# Designing a nanobody against a DUF995 protein

The target is a DUF995 domain-containing protein from an Alphaproteobacteria bacterium, possibly one domain of it: MRLDIGGMTLALALCTAAPGASAQGVLKLAQAASPSESATAQRLVGVAAWNTLVGNSLTGKEDGETLVEYYAPDGTAKSMLGNEISTGKWALVGETICFQYSDQNEMECYKLEVMGNTVTFTDQKGTGTRYEILKGNPKGL

The starting nanobody, numbered sequentially along its chain: QVQLVESGGGLVQAEGSLRLSCLVSGDTDNIKFMGWYRQAPGKQREFVARIRTRHGSSYADSVRGRFTISKDNSKKTLYLQMGSLQPEDTAVYYCRLGGDDDYWGQGTQVTVSS

The two are predicted to dock like this:
């Protein structure tokens, strides 16, 4: 028995004998496969979080369709949902990021949190929506 | 509970105008968009227009330039201003709030006579 399922196990052991000497080496399996250690990116909020998105994009799902948004350094925001593209503007207001599309009177403002490759936009009522960050402008928006 | 009540439908001649209203009541914390859909007799329900909370407004091609969607948060009301109406716009118009939750109104009839 040397199952490891990981090892296994290790349970087997029954027979024996054991201090197989290289016990530490055996456990390399467990430490090497720790995917949680790959989450090394710092938690960023507010302006610092937004600065990681400028010049980059995000993606997610809304109403069953794929959303991609691109945030240009000049303050332009482009949003593609399925095949529909909308153009607006973004601006920082204190610790929040605000958006205004040309066909609307109001700005919508959000608190941001970036952790790893994930960004969360939290609205004024505390409802958060999570997206994944895409490098650059892969959809040519 | 969220409730949606449409009003403003009716009979209008071609090239005329109507404004539909959708009064929203209840807790809308999980709503990501508000919109209008329509269903003509014998047809499937189709998208007309919607407002997304962060992404602006979008329109079906058949109404772009003629219809305008807007909202008034102080009155909790969603509007659809319809201009240059044609007989093909005849349908029951439904208000929808969507997102994590999904709500529909009962509809209001719009009839455009030639």
């Amino acid at each position: 028995m040397r199952l490891d399922i990981g090892g296994m196990t290790l349970a087997l052991a029954l027979c024996t004998a054991a201090p197989g000497a290289s016990a530490q080496g055996v456990l390399k399996l467990a430490q090497a496969a720790s995917p949680s250690e790959s989450a090394t990116a710092q938690r960023l909020v507010g302006v610092a979080a937004w600065n990681t998105l400028v010049g980059n994009s995000l993606t997610g799902k809304e109403d069953g369709e794929t959303l991609v948004e691109y945030y240009a350094p000049d303050g332009t925001a482009k949003s593609m949902l399925g095949n529909e593209i909308s153009t607006g503007k973004w601006a920082l207001v204190g610790e929040t990021i605000c958006f205004q599309y040309s066909d609307q009177n109001e700005m919508e403002c959000y608190k941001l949190e970036v952790m790893g490759n994930t960004v969360t936009f939290t609205d004024q009522k505390g409802t958060g929506t999570r997206y994944e960050i895409l490098k650059g402008n892969p959809k040519g928006l | 509970q969220v409730q949606l009540v449409e009003s403003g439908g009716g009979l209008v001649q071609a090239e005329g105008s109507l404004r539909l209203s959708c009064l929203v009541s209840g807790d809308t914390d999980n709503i990501k968009f508000m919109g209008w859909y329509r269903q003509a007799p014998g047809k499937q329900r189709e998208f007309v227009a919607r407002i997304r909370t962060r992404h602006g407004s979008s329109y079906a091609d058949s109404v772009r330039g003629r219809f305008t969607i807007s909202k008034d948060n102080s009155k909790k009301t969603l509007y659809l201003q319809m201009g240059s109406l044609q007989p093909e716009d005849t349908a029951v118009y439904y208000c929808r709030l969507g997102g994590d939750d999904d709500y529909w109104g009962q509809g209001t009839q719009v009839t455009v006579s030639s």

Every structure and outcome here is computed, and none rests on a binding experiment.

## The CDR2 loop

What happens with isoleucine in place of the binder's Thr53? The starting design, our current lead, has no reliable placement on the target, so its contacts are unknown.

Prediction: The modelled interface is about the same. The placement remains uncertain, and the starting design stays the lead.

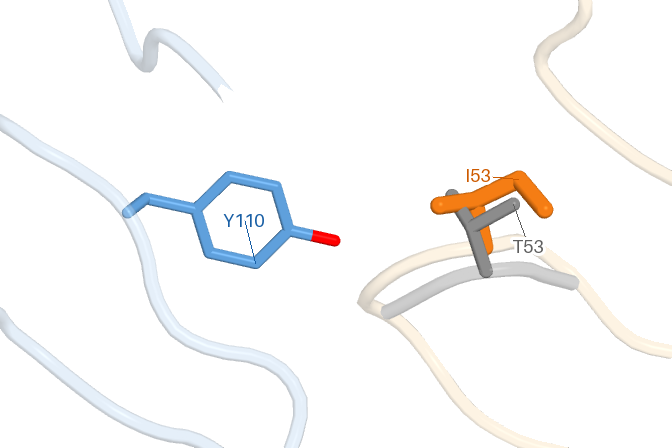
Isoleucine in place of Thr53 near target Tyr110, with the old side chain gray, the new one orange and target residues blue. These views use one predicted model apiece and draw its polar contacts as dashes; the text goes by what most predictions agree on, which may be fewer bonds.

What about lysine in place of His55, which likewise has no known partner?

Prediction: The modelled interface deteriorates. Lysine brings length and positive charge, but without a trustworthy pose neither can be blamed.

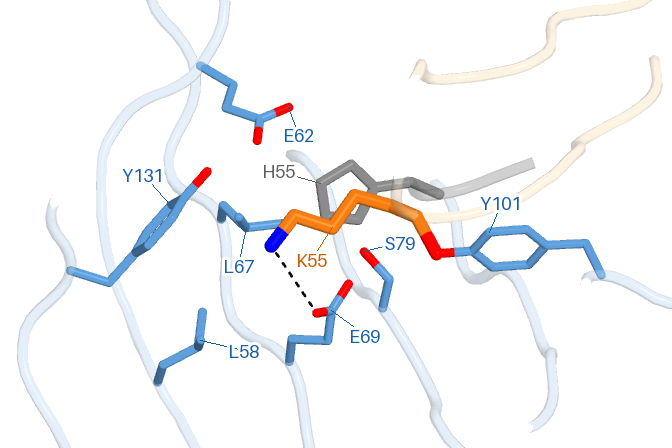
Lysine in place of His55, with target residues including Glu62, Glu69 and Tyr101.

How does the lead respond to arginine in place of Thr53 together with tyrosine in place of Ser57, both small residues without established contacts?

Prediction: The modelled interface is essentially unchanged. The larger side chains yield no settled pose and are left behind.

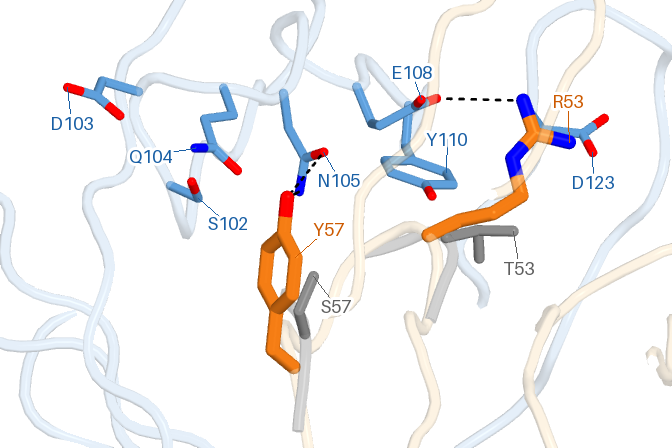
Arginine at 53 and tyrosine at 57, with target residues including Asn105, Glu108 and Tyr110.

Suppose we put aspartate in place of His55 and histidine in place of Ser58, again with no contacts to guide us. What follows?

Prediction: This pair makes the modelled interface deteriorate. The binder's position is still unresolved, and the two effects cannot be separated.

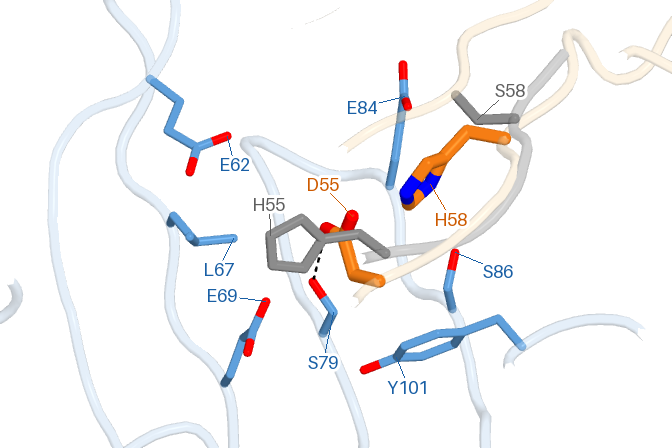
Aspartate at 55 and histidine at 58, with target residues including Glu69, Ser79 and Glu84.

And glutamine in place of His55, a neutral amide for the ring?

Prediction: The modelled interface holds about level. No dependable pose emerges, so we keep the starting design.

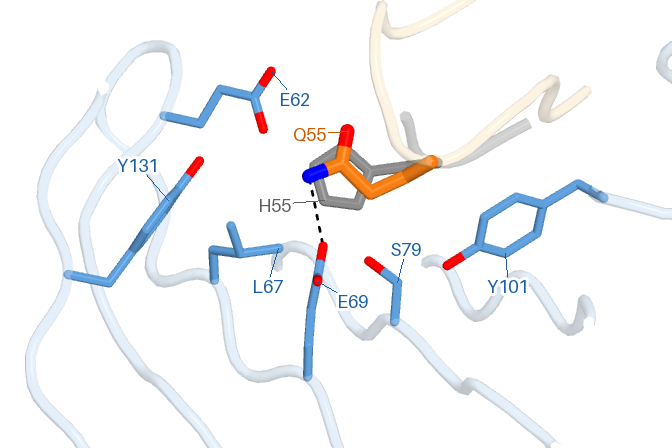
Glutamine in place of His55, with target residues including Glu69, Ser79 and Tyr101.

What does aspartate in place of Ser58 do, adding negative charge where no partner is known?

Prediction: The modelled interface improves greatly, and this design becomes the current lead. Asp58 makes no consistent contact with the target, so contacts do not explain the gain. It may act indirectly, perhaps through the loop's shape.

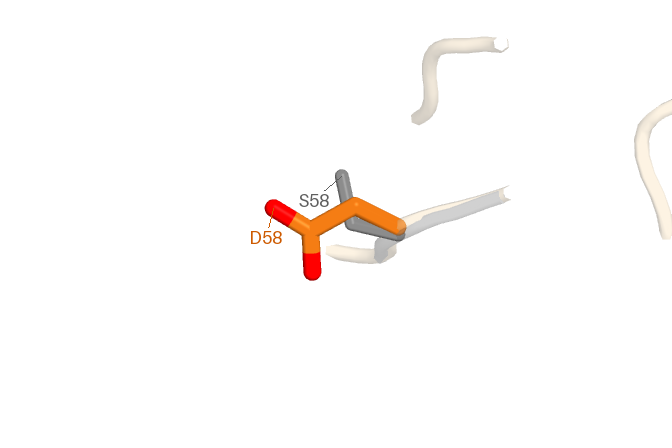
Aspartate in place of Ser58, with the old binder laid onto the new pose and no target residue close enough to draw.

Can you call leucine in place of Arg54, asparagine in place of His55 and arginine in place of Ser57, all together? In the lead, Arg54 forms a salt bridge with target Glu69, lies against Phe99, Tyr110, Phe121 and Tyr131, and hydrogen-bonds to Tyr131 and, through its backbone, to Glu108 and Tyr110. His55 hydrogen-bonds to target Glu69, Ser79 and Asn105 and rests on Tyr101. Ser57 only grazes Asn105.

Prediction: The modelled interface improves, the pose shifts, and all three mutations are carried forward. Leu54 sits against Glu69 and the same aromatic rings, which plausibly suit a hydrocarbon side chain. Asn55 hydrogen-bonds to the target backbone at Phe99 and Glu106 and touches Glu108. Arg57 lies against Asn105 and bonds through its backbone to Ser86. CDR1 trades contacts with target Gly128 and Arg130 for Lys125 and Thr127. No single mutation can claim the credit.

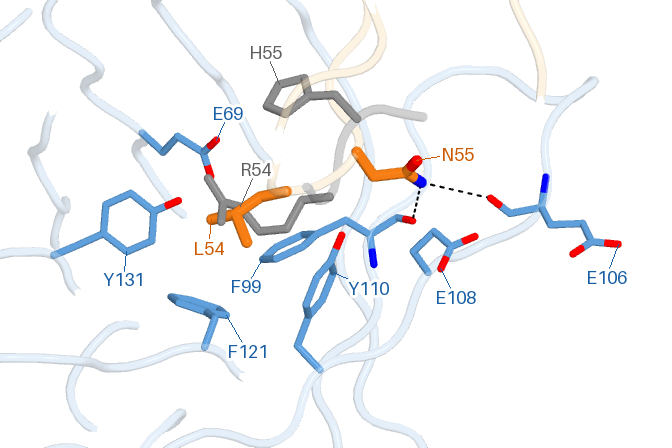
Leucine at 54 and asparagine at 55, with target Glu69, Phe99, Glu106, Glu108, Tyr110, Phe121 and Tyr131.

## CDR1 and CDR2

What comes of methionine in place of both Thr28 and Leu54? Thr28, in CDR1, leans on target Lys125, while Leu54 occupies the aromatic patch beside Glu69.

Prediction: The modelled interface deteriorates sharply. Met28 makes a backbone hydrogen bond to Lys125. Met54 keeps the aromatic contacts but loses Glu69, and binder Lys32 leaves target Thr129. Branched leucine may fit better than flexible methionine, though either mutation could be responsible.

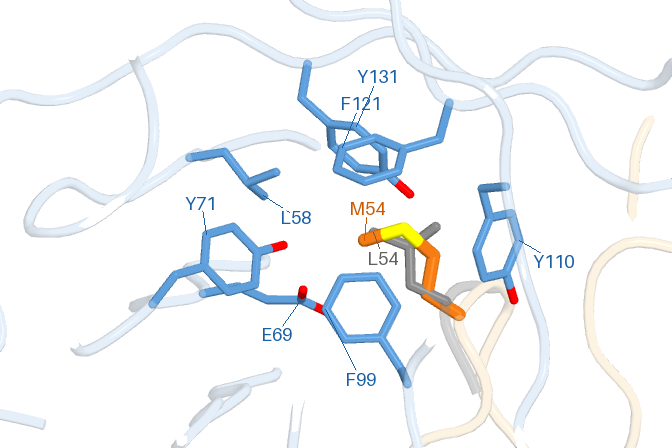
Methionine in place of Leu54, with target residues including Glu69, Phe99, Tyr110 and Tyr131.

In the current lead, Asp58 lies near the target's Glu84, which is also negative. How does arginine in place of Asp58 fare?

Prediction: There is a large deterioration in the modelled interface, and the pose becomes unreliable. Simple charge matching would suggest the opposite, so the contacts leave the preference for aspartate unexplained.

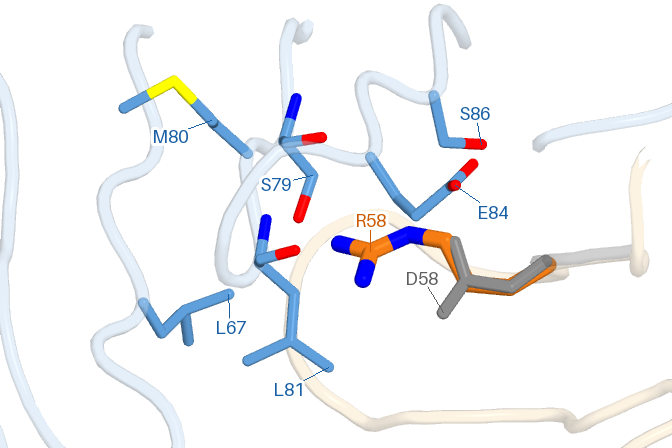
Arginine in place of Asp58, laid onto the earlier design's pose, with target residues including Leu81, Glu84 and Ser86.

What about glutamate in place of Thr28 with leucine in place of Asp29? Thr28 touches target Lys125, and the backbone of Asp29 hydrogen-bonds to Thr127.

Prediction: Together they improve the modelled interface and give us a new lead. Glu28 still rests on Lys125, while Leu29 keeps the backbone bond and adds contact with target Gly126. The added packing may help, as may an acid near lysine, although no salt bridge appears and neither mutation is tested alone.

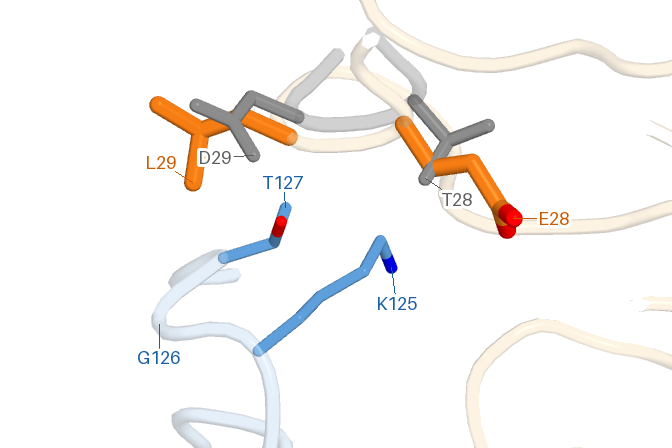
Glutamate at 28 and leucine at 29, with target Lys125, Gly126 and Thr127.

Where do asparagine in place of Phe33 and histidine in place of Thr53 take us? Phe33 lies over target Glu62 and Asp63. Thr53 hydrogen-bonds to Glu62 with its side chain, bonds to Glu62 and Tyr110 with its backbone, and touches Thr129.

Prediction: The modelled interface deteriorates markedly. Asn33 hardly reaches the two acids. His53 keeps the backbone bonds and the Thr129 contact, but its side chain bonds to Thr129 instead of Glu62. Binder residues 28 and 29 lose their contacts. A new salt bridge from binder Lys32 to target Asp123 apparently cannot offset these losses.

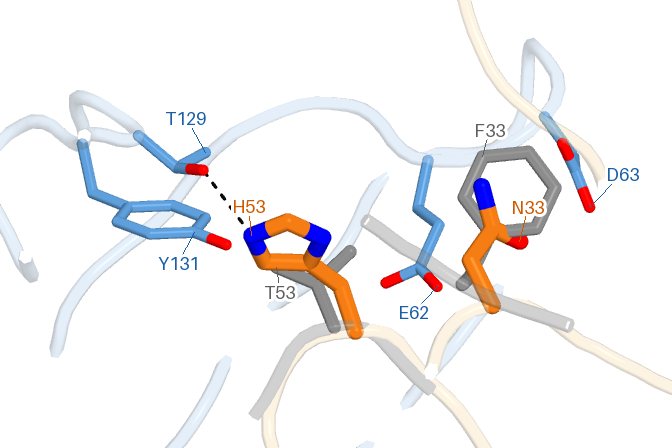
Histidine at 53 and asparagine at 33, with target Glu62, Asp63, Thr129 and Tyr131.

And lysine alone in place of Thr53, whose hydroxyl bonds to the acidic Glu62?

Prediction: Here the modelled interface deteriorates severely. The backbone bonds survive, but the side-chain bond and the contact with Thr129 vanish. Binder Glu28 gains a salt bridge to Lys125, while Leu29 and Ile31 lose their backbone bonds to the target. In this pose, the site seems to suit a short hydroxyl-bearing residue better than a long cation.

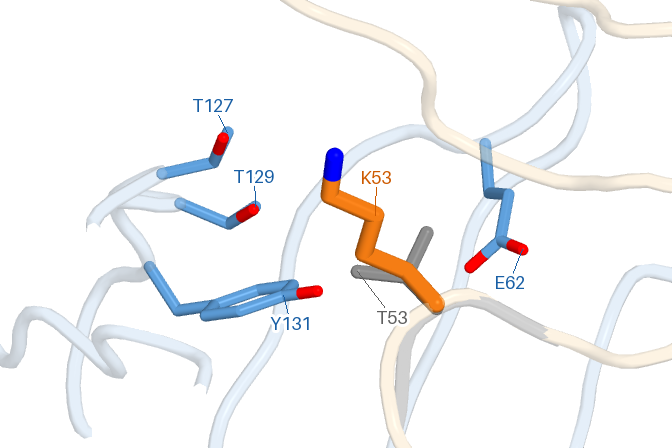
Lysine in place of Thr53, with target Glu62, Thr127, Thr129 and Tyr131.

## Around the CDR2 turn

What is the effect of phenylalanine in place of Asn55, which bonds to the target backbone at Phe99 and Glu106 and touches Glu108?

Prediction: The modelled interface deteriorates substantially. The ring lies against target Ala77, Lys78, Ser79, Phe99 and Tyr101, but cannot make the amide's hydrogen bonds. Binder Arg52 also loses its packing against Ser79, and Leu54 against Phe99. The new surface contact probably cannot replace these specific interactions.

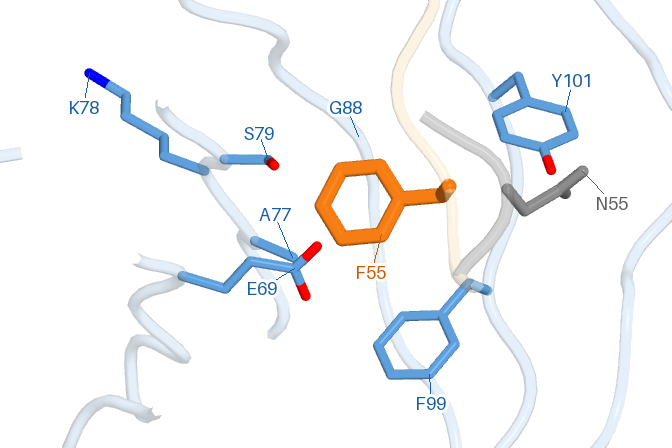
Phenylalanine in place of Asn55, with target residues including Ala77, Ser79, Phe99 and Tyr101.

How about proline in place of Asn30 with methionine in place of Asn55? Asn30 only brushes target Thr127, while Asn55 makes the bonds just described.

Prediction: The pair brings a steep deterioration in the modelled interface. Pro30 is just as peripheral, yet binder residues 28 and 29 lose their contacts. Met55 exchanges the hydrogen bonds for contact with target Ala77, Ser79, Gly88, Phe99 and Tyr101. That echoes phenylalanine, though proline may also distort CDR1.

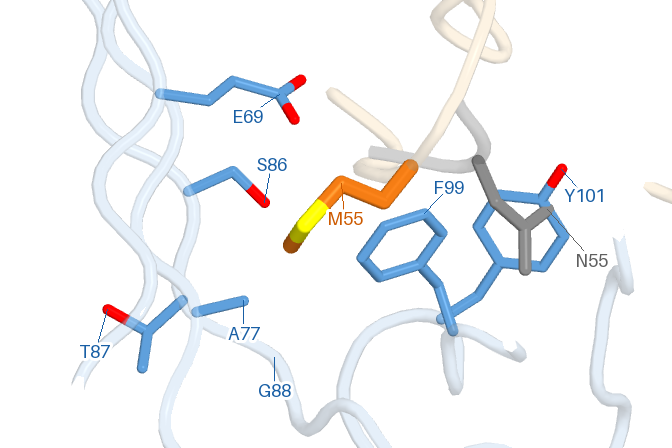
Methionine in place of Asn55, with target residues including Ala77, Gly88, Phe99 and Tyr101.

What would you expect from phenylalanine in place of Gly56 and tyrosine in place of Arg96? Gly56 skims target Ser86 and Tyr101, and Arg96, in CDR3, forms a salt bridge with Asp63.

Prediction: The modelled interface deteriorates heavily. Phe56 meets target Glu69, Ala77 and Ser79, while Tyr96 scarcely contacts Asp63. Some new bonds form, but binder Leu29, Ile31 and Arg52 each lose a hydrogen bond. The missing salt bridge, lost glycine flexibility, or both could be the cause.

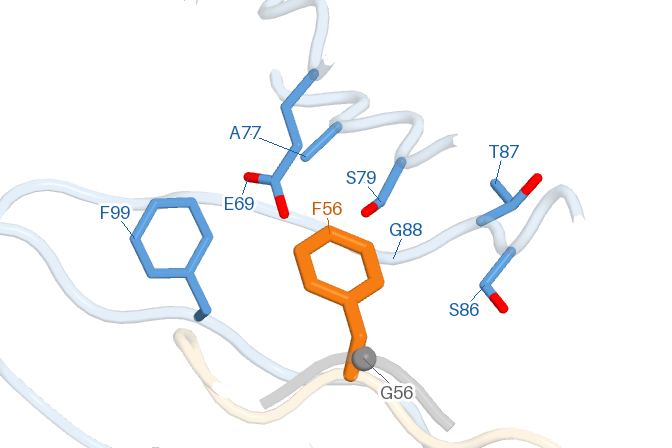
Phenylalanine in place of Gly56, with target residues including Glu69, Ala77 and Ser79.

What happens with histidine in place of Phe33 and phenylalanine in place of both Thr53 and Asn55? The old residues respectively cover target Glu62 and Asp63, bond to Glu62 and Tyr110, and bond to the backbone of Phe99 and Glu106.

Prediction: The modelled interface deteriorates greatly, and the pose moves. His33 adds a hydrogen bond to Asp63, Phe53 rests on Tyr110 and Thr129, and Phe55 lies against a patch including Ala77 and Phe99. The side-chain hydrogen bonds at 53 and 55 are gone, as are the backbone bonds from Leu29 and Ile31. These losses likely outweigh new salt bridges to target Asp63 and Asp123.

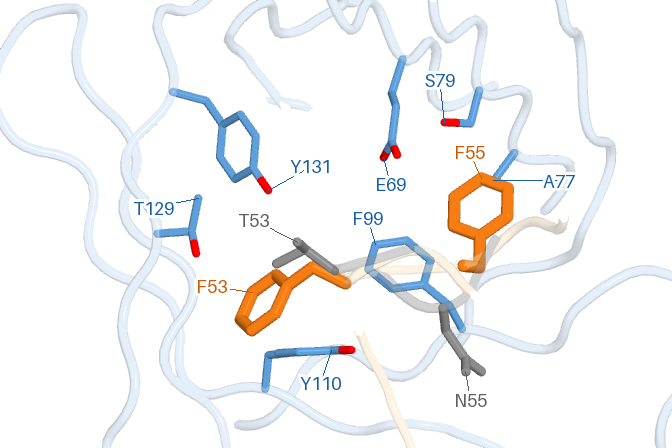
Phenylalanine at 53 and 55, with target residues including Ala77, Phe99, Tyr110 and Thr129.

## The whole interface

The best design carries Glu28, Leu29, Leu54, Asn55, Arg57 and Asp58. Its modelled interface is confidently placed and greatly improved over the start.

Its sequence: QVQLVESGGGLVQAEGSLRLSCLVSGDELNIKFMGWYRQAPGKQREFVARIRTLNGRDYADSVRGRFTISKDNSKKTLYLQMGSLQPEDTAVYYCRLGGDDDYWGQGTQVTVSS

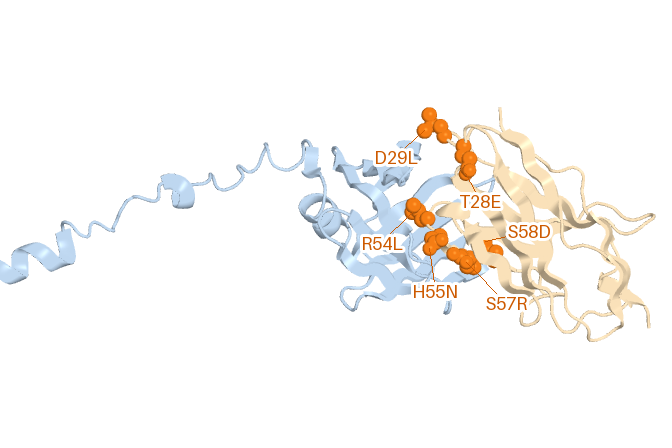
The final complex, with the target pale blue, the binder pale orange and side chains differing from the start as orange spheres.

The predictions favor an interface centered on CDR2: a small hydroxyl at binder position 53 for target Glu62, leucine at 54 against Phe99, Tyr110, Phe121 and Tyr131, and a short amide at 55 for the target backbone. They also favor aspartate at 58, for reasons the contacts do not reveal. Binder Arg52 bonds to Ser79 and Glu84, and Arg57 pairs with Glu106.

In CDR1, the favored arrangement has Glu28 and Leu29 along target Lys125 to Thr127, backbone bonds from positions 29 and 31, and Phe33 over Glu62 and Asp63. Further salt bridges join binder Arg96 to Asp63, and framework Arg64 and Lys71 to Glu84 and Glu108.

The predictions argue against lysine at 53, large hydrophobic residues at 55 and arginine at 58. They also disfavor designs that loosen CDR1 from the target, even when new salt bridges appear.